# Minibinder design against an archaeal exosome protein

The target is an exosome protein from Candidatus Bathyarchaeota archaeon.

Target sequence: MAKQRPVQHLEINALVHATEDTERVEKAVSNLFPEGIEVPPYEAVKLEGVFGDSLSMLKWTLKNRRPATETFNNMLRGLNSLDLQQVLETLSARIDENKNMYMRLDKQKAALGVTRLGNRDSIRIKARLLVLHKADPVKRMQDHIQELTQDA

Starting binder: NDEELEEALDMLKDYKDYQLQELVDVYMRYKDEFGLSVEFVKEKAKEIREDYNHLKKELIEKFNQ

The predicted pose of the binder on its target:
Amino acid sequence: MAKQRPVQHLEINALVHATEDTERVEKAVSNLFPEGIEVPPYEAVKLEGVFGDSLSMLKWTLKNRRPATETFNNMLRGLNSLDLQQVLETLSARIDENKNMYMRLDKQKAALGVTRLGNRDSIRIKARLLVLHKADPVKRMQDHIQELTQDA
Amino acid sequence: NDEELEEALDMLKDYKDYQLQELVDVYMRYKDEFGLSVEFVKEKAKEIREDYNHLKKELIEKFNQ
């Protein structure tokens, strides 16, 4: 049976504040990856504040469809039922005209191995969806999420 | 590119708002216990906004390199 690979590539962005340990943020992001998928090296932009506070912006990119899809699926499967329902209810707002899907995950919970939707100071997920020319990306992603979460 | 810069600038804005909210939460929770003043909060909020403006300029410069 052929598997669907709806994610063309995946971007993960997170901040490291002056008061945070970079290794903890790295751990938070690495916890989003399933077994068998290597965590790629991240790119970093370091910024310095006027009053001495430093800030690092980290970006992980998965350019291959299988690891991108498997990692995105791992994030979705990790969400509890309330968070997943919220993703479904807001799905049309999360997918832009360029077929990117956006999601924010709680950075502190991720460091503990728990996947939850987040808002402020979140891990930002951007998934470029592979959608045939005439297909509806919202409907396609609804079907995908329902397949991931099917119960008898 | 321009999309990446806009996304990064939005992350900086979220960070500023996070810092401002933390400042308000600390003030409201501890003002009586530690004698925190409104002037203290105003000065710290000013510093947070000045840092944000500086970080924005630095980020734009790095993206243009």

All structures and changes in binding described here are a computational model's predictions, and none is an experimental observation.

## The target's strands and their charged edges

Round 1 pairs M11→D with H54→F, and the variant ranks far lower than the starting design. The model cannot place it reliably, so only the old contacts offer clues. The binder's M11, on helix 1, lies across the target's N13, A14, L15, M57 and R124, while its H54, on helix 2, rests on the target's G49 and V50 and hydrogen-bonds to the E48 backbone. Putting a charge in methionine's partly nonpolar seat is a plausible cost, but the two mutations cannot be separated here. The starting design remains the incumbent, the best so far and the basis for each new variant.

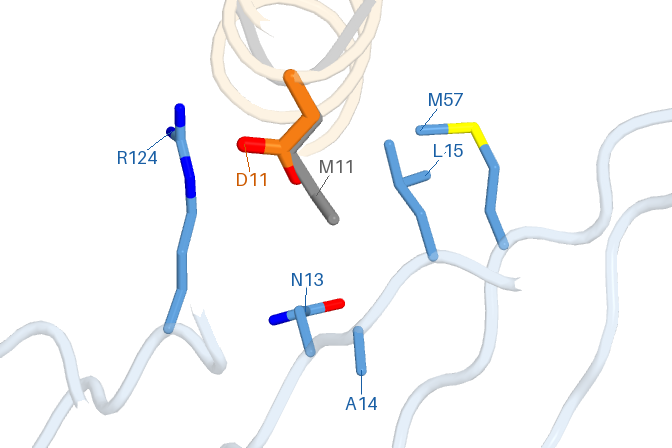
M11→D laid onto the earlier pose near the target's N13, L15, M57 and R124, with the old side chain gray, the new one orange and target residues blue. These views use one predicted model apiece and draw its polar contacts as dashes; some don't hold up in repeat predictions, and the text doesn't count them.

In round 2, E3→R and E7→R bring a large predicted loss, again without a dependable pose. Both binder glutamates form salt bridges with the target's K126. Although they also lie near acidic target residues, D96 and E11 respectively, the attraction to the lysine seems to matter more, and arginines would turn it into repulsion.

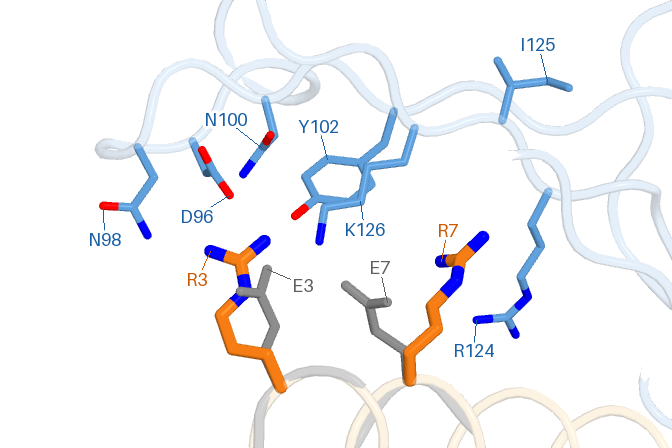
E3→R and E7→R laid onto the earlier pose near the target's D96, R124 and K126.

Round 3 tries E58→A and L59→I on helix 2, and the modelled interaction gets much weaker. The binder's E58 lies against the target's L47 and hydrogen-bonds to the backbone of its E48; alanine only grazes L47. Isoleucine keeps the leucine's partners, the target's L47 and M57. Elsewhere, the binder's E7 loses its bridge to the target's K126 and its L12 leaves L47, suggesting a disturbance that spreads to helix 1.

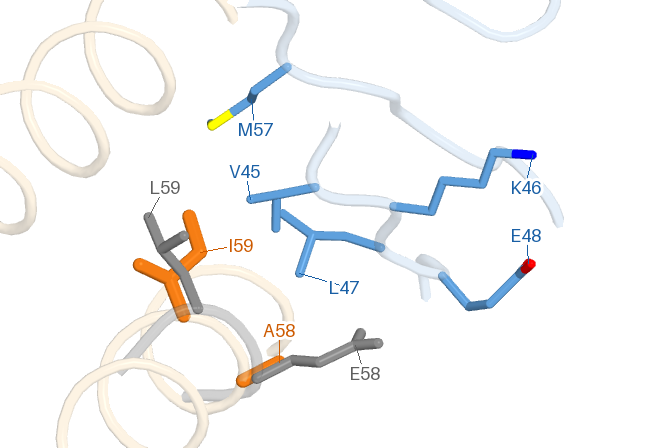
E58→A and L59→I beside the target's V45, L47, E48 and M57.

With E3→F and D14→Y, round 4 ranks lower. The phenylalanine leaves the target's K126 for V45, M57, L58 and K59. The tyrosine leans on the target's R104, where aspartate forms salt bridges with both R104 and R124. The binder's E4 and E7 also lose their bridges, to the target's K59 and K126. New aromatic contact apparently does not repay the lost charge pairing.

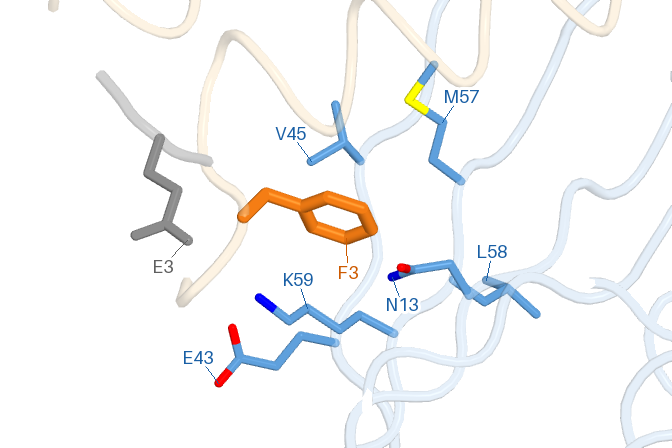
E3→F near the target's V45, M57, L58 and K59, with the old binder laid onto the new pose.

Round 5 combines M11→D with E47→L and is predicted to destabilize the complex. This time the binder's D11 can be placed: it gives up methionine's broad contact with the strands and pairs with the target's R104 and R124. The binder's D10 and D14 both lose R124, so the new acid seems mostly to compete with its neighbours. At binder position 47, leucine touches the target's F51 just as glutamate does. The incumbent is unchanged.

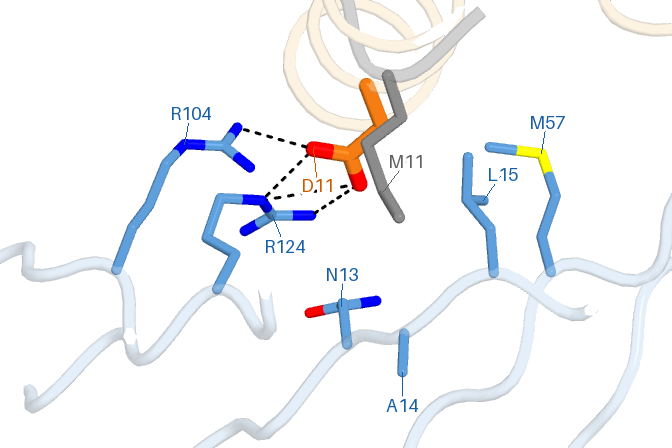
M11→D among the target's N13, L15, M57, R104 and R124.

## The target's L47 and the loop that follows

Round 6, L55→F with E58→A, leaves the ranking about level, and neither mutation is kept. The binder's F55 retains the leucine's contacts with the target's L47, E48 and G49 and also reaches the target's L55. Alanine again gives up the hydrogen bond to the target's E48. Either the ring offsets that loss, or E58→A is mild and L59→I bears more of the blame for round 3.

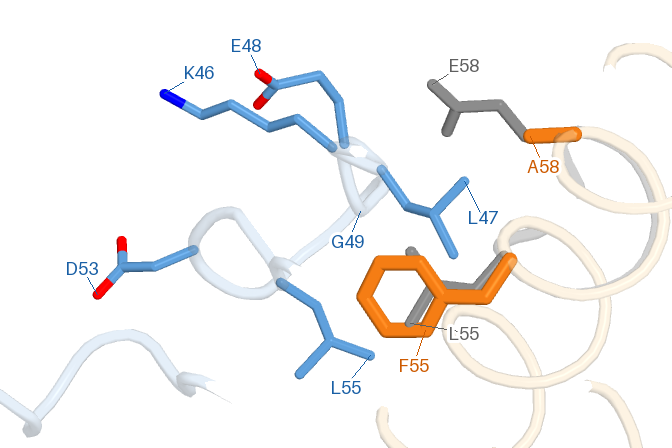
L55→F and E58→A beside the target's L47, E48, G49 and L55.

After D14→Q and E58→F in round 7, the binder is far less likely to bind, by the model, and its position is uncertain. Glutamine lacks the charge that pairs D14 with the target's R104 and R124, and a phenylalanine side chain cannot hydrogen-bond to the target's E48 backbone. Either loss could contribute.

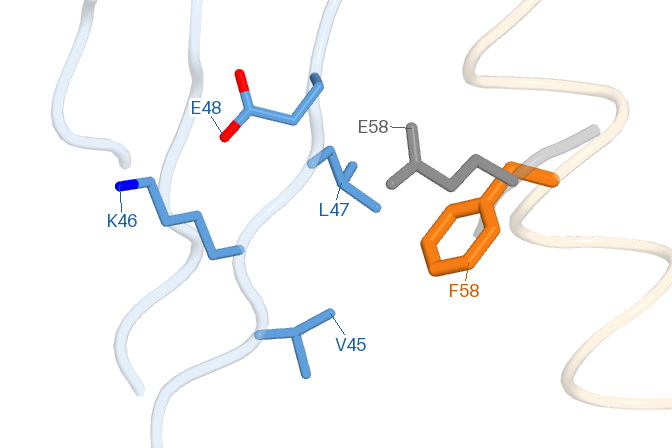
E58→F laid onto the earlier pose near the target's V45, K46, L47 and E48.

Round 8 introduces H54→F and L55→K, which rank higher and are carried forward in a new incumbent. The binder's F54 still covers the target's G49 and V50, though without histidine's hydrogen bond to E48. The binder's K55 keeps contact with the target's L47 and G49 and adds a hydrogen bond to the D53 backbone. Lysine plausibly suits this spot because its hydrocarbon stem can stand in for leucine while its amine reaches a backbone oxygen. The binder's E58 also gains a hydrogen bond to the target's G49 backbone. The two mutations share the credit, but this result points to M11→D as the likelier problem in round 1.

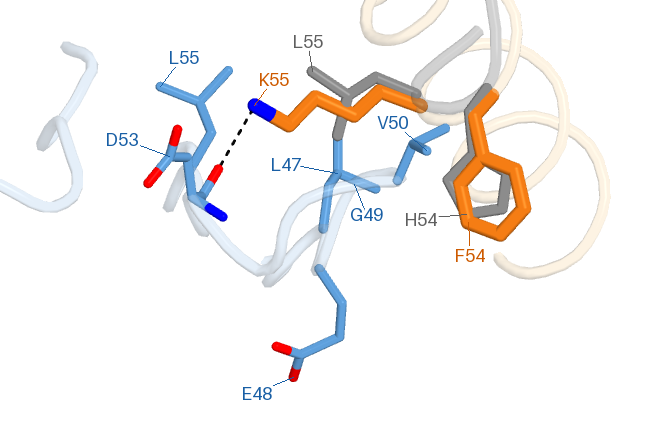
H54→F and L55→K along the target's L47, G49, V50 and D53.

## The patch around the target's M57

E3→A and A8→E, in round 9, give a large predicted loss and no trustworthy placement. The first removes a salt bridge with the target's K126. The second puts a longer, charged side chain where the binder's alanine meets the target's M57, probably a poor setting for a carboxylate.

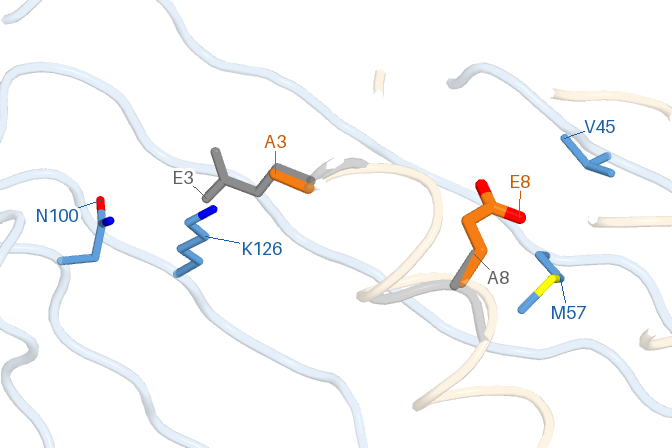
E3→A and A8→E laid onto the earlier pose near the target's V45, M57 and K126.

Round 10 tests L12→H with L59→M and ranks far below the incumbent, with the pose unresolved. The binder's L12 only brushes the target's L47, L55 and M57, while its L59 sits against L47 and M57. Histidine brings polarity into this greasy area, and methionine changes the shape of the fit. The leucines may also help hold the binder's helices together, though these contacts cannot establish that.

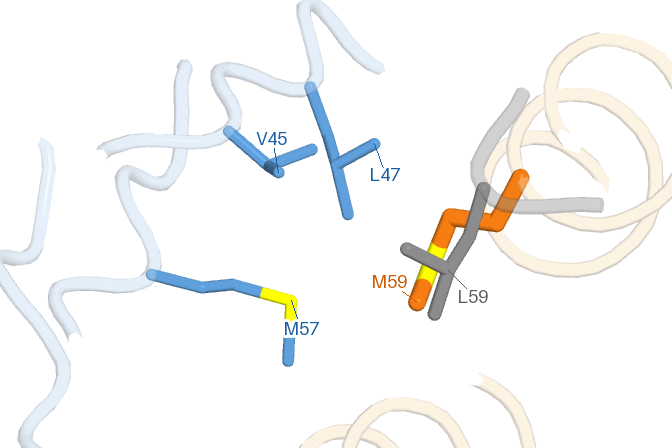
L59→M laid onto the earlier pose near the target's V45, L47 and M57.

## The target's R120 and the loop from E48 to D53

In round 11, Y18→D and E22→D are predicted to stabilize the complex, and both join the incumbent. The binder's Y18 lies against the target's H17, R120 and D121. Aspartate concentrates on R120, forming a salt bridge and a hydrogen bond involving the backbone. The binder's D22 pairs with the same arginine, whereas E22 has no lasting contact with the target. Since that second mutation preserves charge, the position of the carboxylate appears to matter. The predicted gain comes even though the binder's D10 lets go of the target's R104 and its M11 leaves M57.

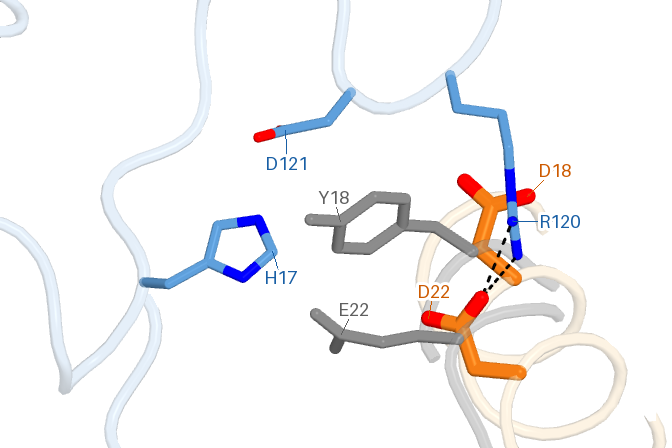
Y18→D and E22→D beside the target's H17, R120 and D121.

Round 12 makes A8→L and E58→H, and the modelled interaction weakens. The binder's L8 meets the target's M57 more fully than alanine does. Its H58, however, holds no stable contact, giving up glutamate's hydrogen bonds to the target's E48 and G49 backbone and its fit against L47. The binder's D51 and K55 also slip from the target's F51 and G49, so a looser hold on the loop is a reasonable explanation.

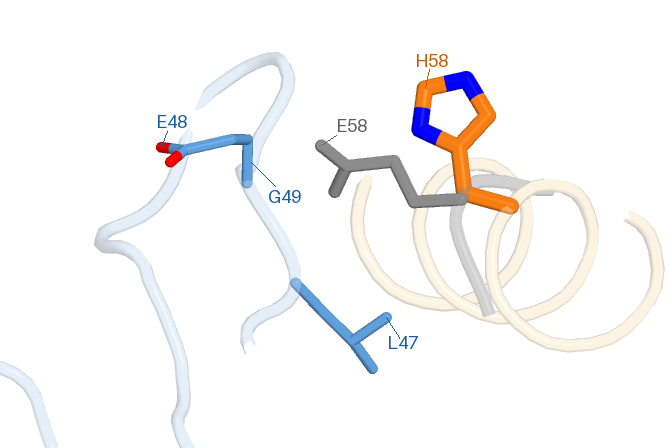
E58→H beside the target's L47, E48 and G49.

A predicted loss also follows E50→R and E58→D in round 13. Binder position 50 hardly reaches the target's V50 and F51 with either side chain. The shorter D58 keeps the target's L47 and the E48 hydrogen bond but misses the one to G49, and the binder's K62 comes off L47. Reduced reach may be the cost, although the charge reversal at position 50 could also count. A new bridge from the binder's D25 to the target's R120 does not rescue the variant.

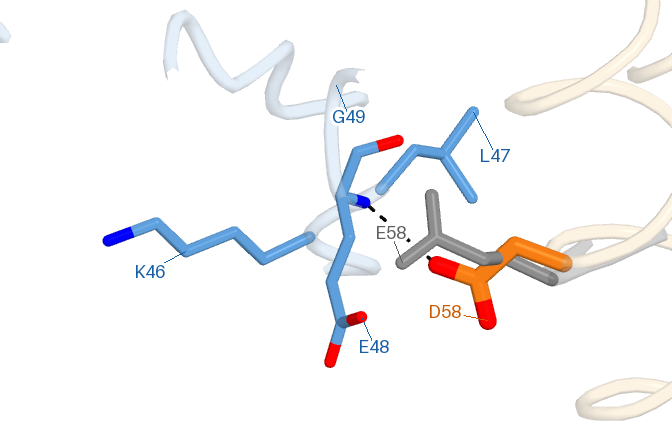
E58→D beside the target's K46, L47, E48 and G49.

Round 14 reverts D18→Y and adds E58→Q, ranking lower than the incumbent. The tyrosine touches only the target's H17, and the binder's D18 and D22 bridges to R120 both disappear. Glutamine keeps most of glutamate's contacts but drops the hydrogen bond to the target's G49. The variant thus gives up ground at both loops.

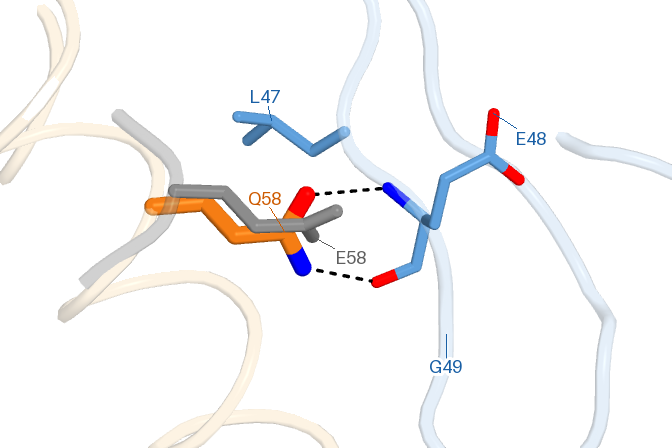
E58→Q beside the target's L47, E48 and G49.

With D18→Q and D51→I in round 15, the model finds binding much less likely and settles on no clear pose. Glutamine cannot form a salt bridge with the target's R120. The binder's D51 touches the target's F51 and hydrogen-bonds to the V50 backbone, a bond that isoleucine's side chain cannot make.

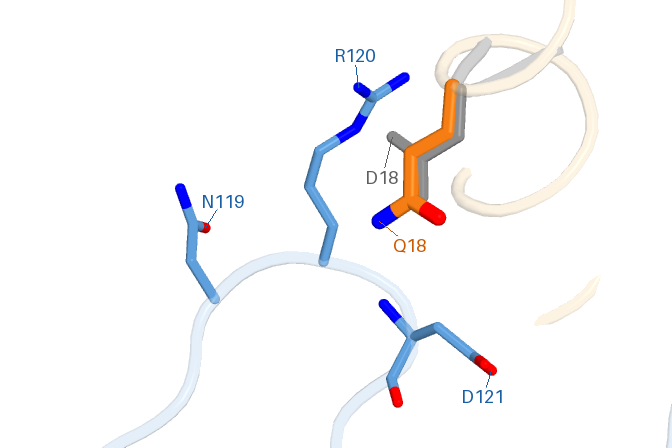
D18→Q laid onto the earlier pose near the target's N119, R120 and D121.

Round 16, E58→Q with K62→I, makes no appreciable difference to the ranking, and the incumbent stays. Glutamine again keeps the hydrogen bond to the target's E48 and loses the one to G49. The binder's I62 touches the target's V45 but not L47, where lysine reaches both. Unless isoleucine hides a penalty, Q58 is tolerated, which suggests that D18→Y drives the predicted loss in round 14.

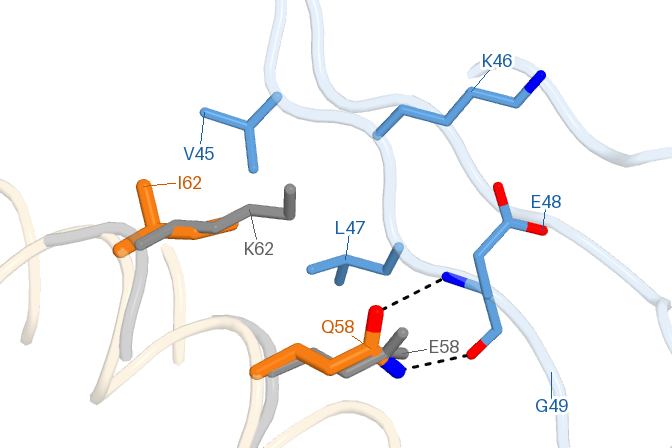
E58→Q and K62→I beside the target's V45, L47, E48 and G49.

In round 17, E47→W and K55→V are predicted to destabilize the complex substantially. The binder's W47 finds only the target's F51, as glutamate does. Its V55 retains the target's L47 but falls short of G49, L55 and the D53 backbone, and its E58 loses the hydrogen bond to G49. Valine is short and a poor helix former, making it the more obvious suspect, though tryptophan's share is unknown.

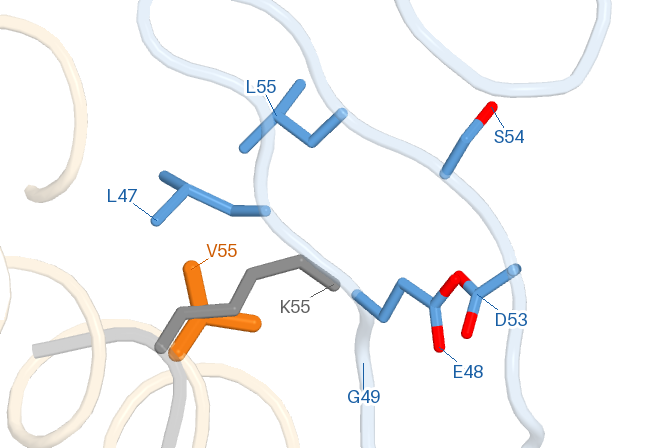
K55→V beside the target's L47, G49, D53 and L55.

Round 18 installs D51→Y and E58→Y and ranks far lower, with no reliable model of the complex. Both binder acids hydrogen-bond to the target's loop backbone, D51 at V50 and E58 at E48 and G49. Bulky rings probably cannot reproduce that close fit.

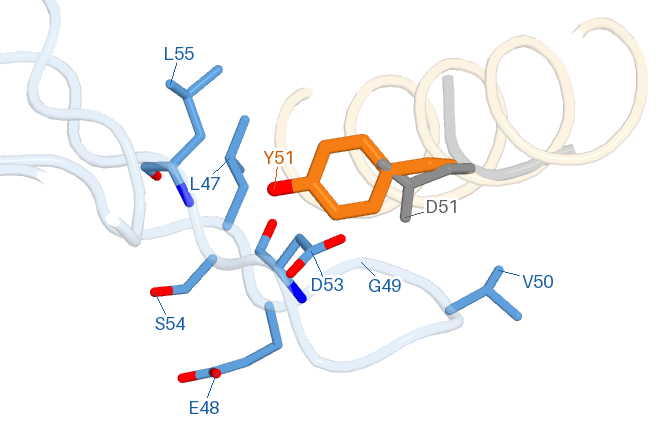
D51→Y laid onto the earlier pose near the target's G49, V50, D53 and L55.

## The whole interface

The best design overall is the incumbent from round 11, carrying Y18→D, E22→D, H54→F and L55→K. It ranks far higher than the start, and the model is confident of its interface.

Final binder: NDEELEEALDMLKDYKDDQLQDLVDVYMRYKDEFGLSVEFVKEKAKEIREDYNFKKKELIEKFNQ

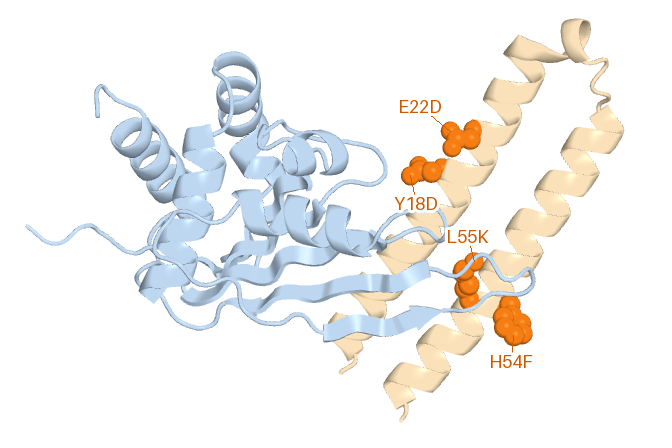
The whole final complex, with the target pale blue, the binder pale orange and side chains that differ from the start shown as orange spheres.

The predictions favor an acidic helix 1 facing the target's basic residues: binder E3 and E7 for K126, E4 for K59, D10 for R124, D14 for R104 and R124, and D18 and D22 for R120. Beside these they favor uncharged packing, with the binder's M11 and Y15 over the target's L15, and its L12 and L59 on the target's L47 and M57. Because mutations come in pairs, individual roles remain inferences, and binder positions 4, 10 and 15 are never varied.

Along the target's loop from E48 to D53, the model prefers side chains that reach the backbone. The binder's D51, K55 and E58 supply hydrogen bonds, while F54 covers the target's G49 and V50. Position 55 seems to need more reach than valine offers, and position 58 can take glutamine, or alanine in the company of F55.

The changes to avoid, on these predictions, are removing or reversing the acids of helix 1, putting charge at binder positions 8 or 11, disturbing the leucines at 12 and 59, and replacing D51 with a hydrophobic residue or E58 with a ring.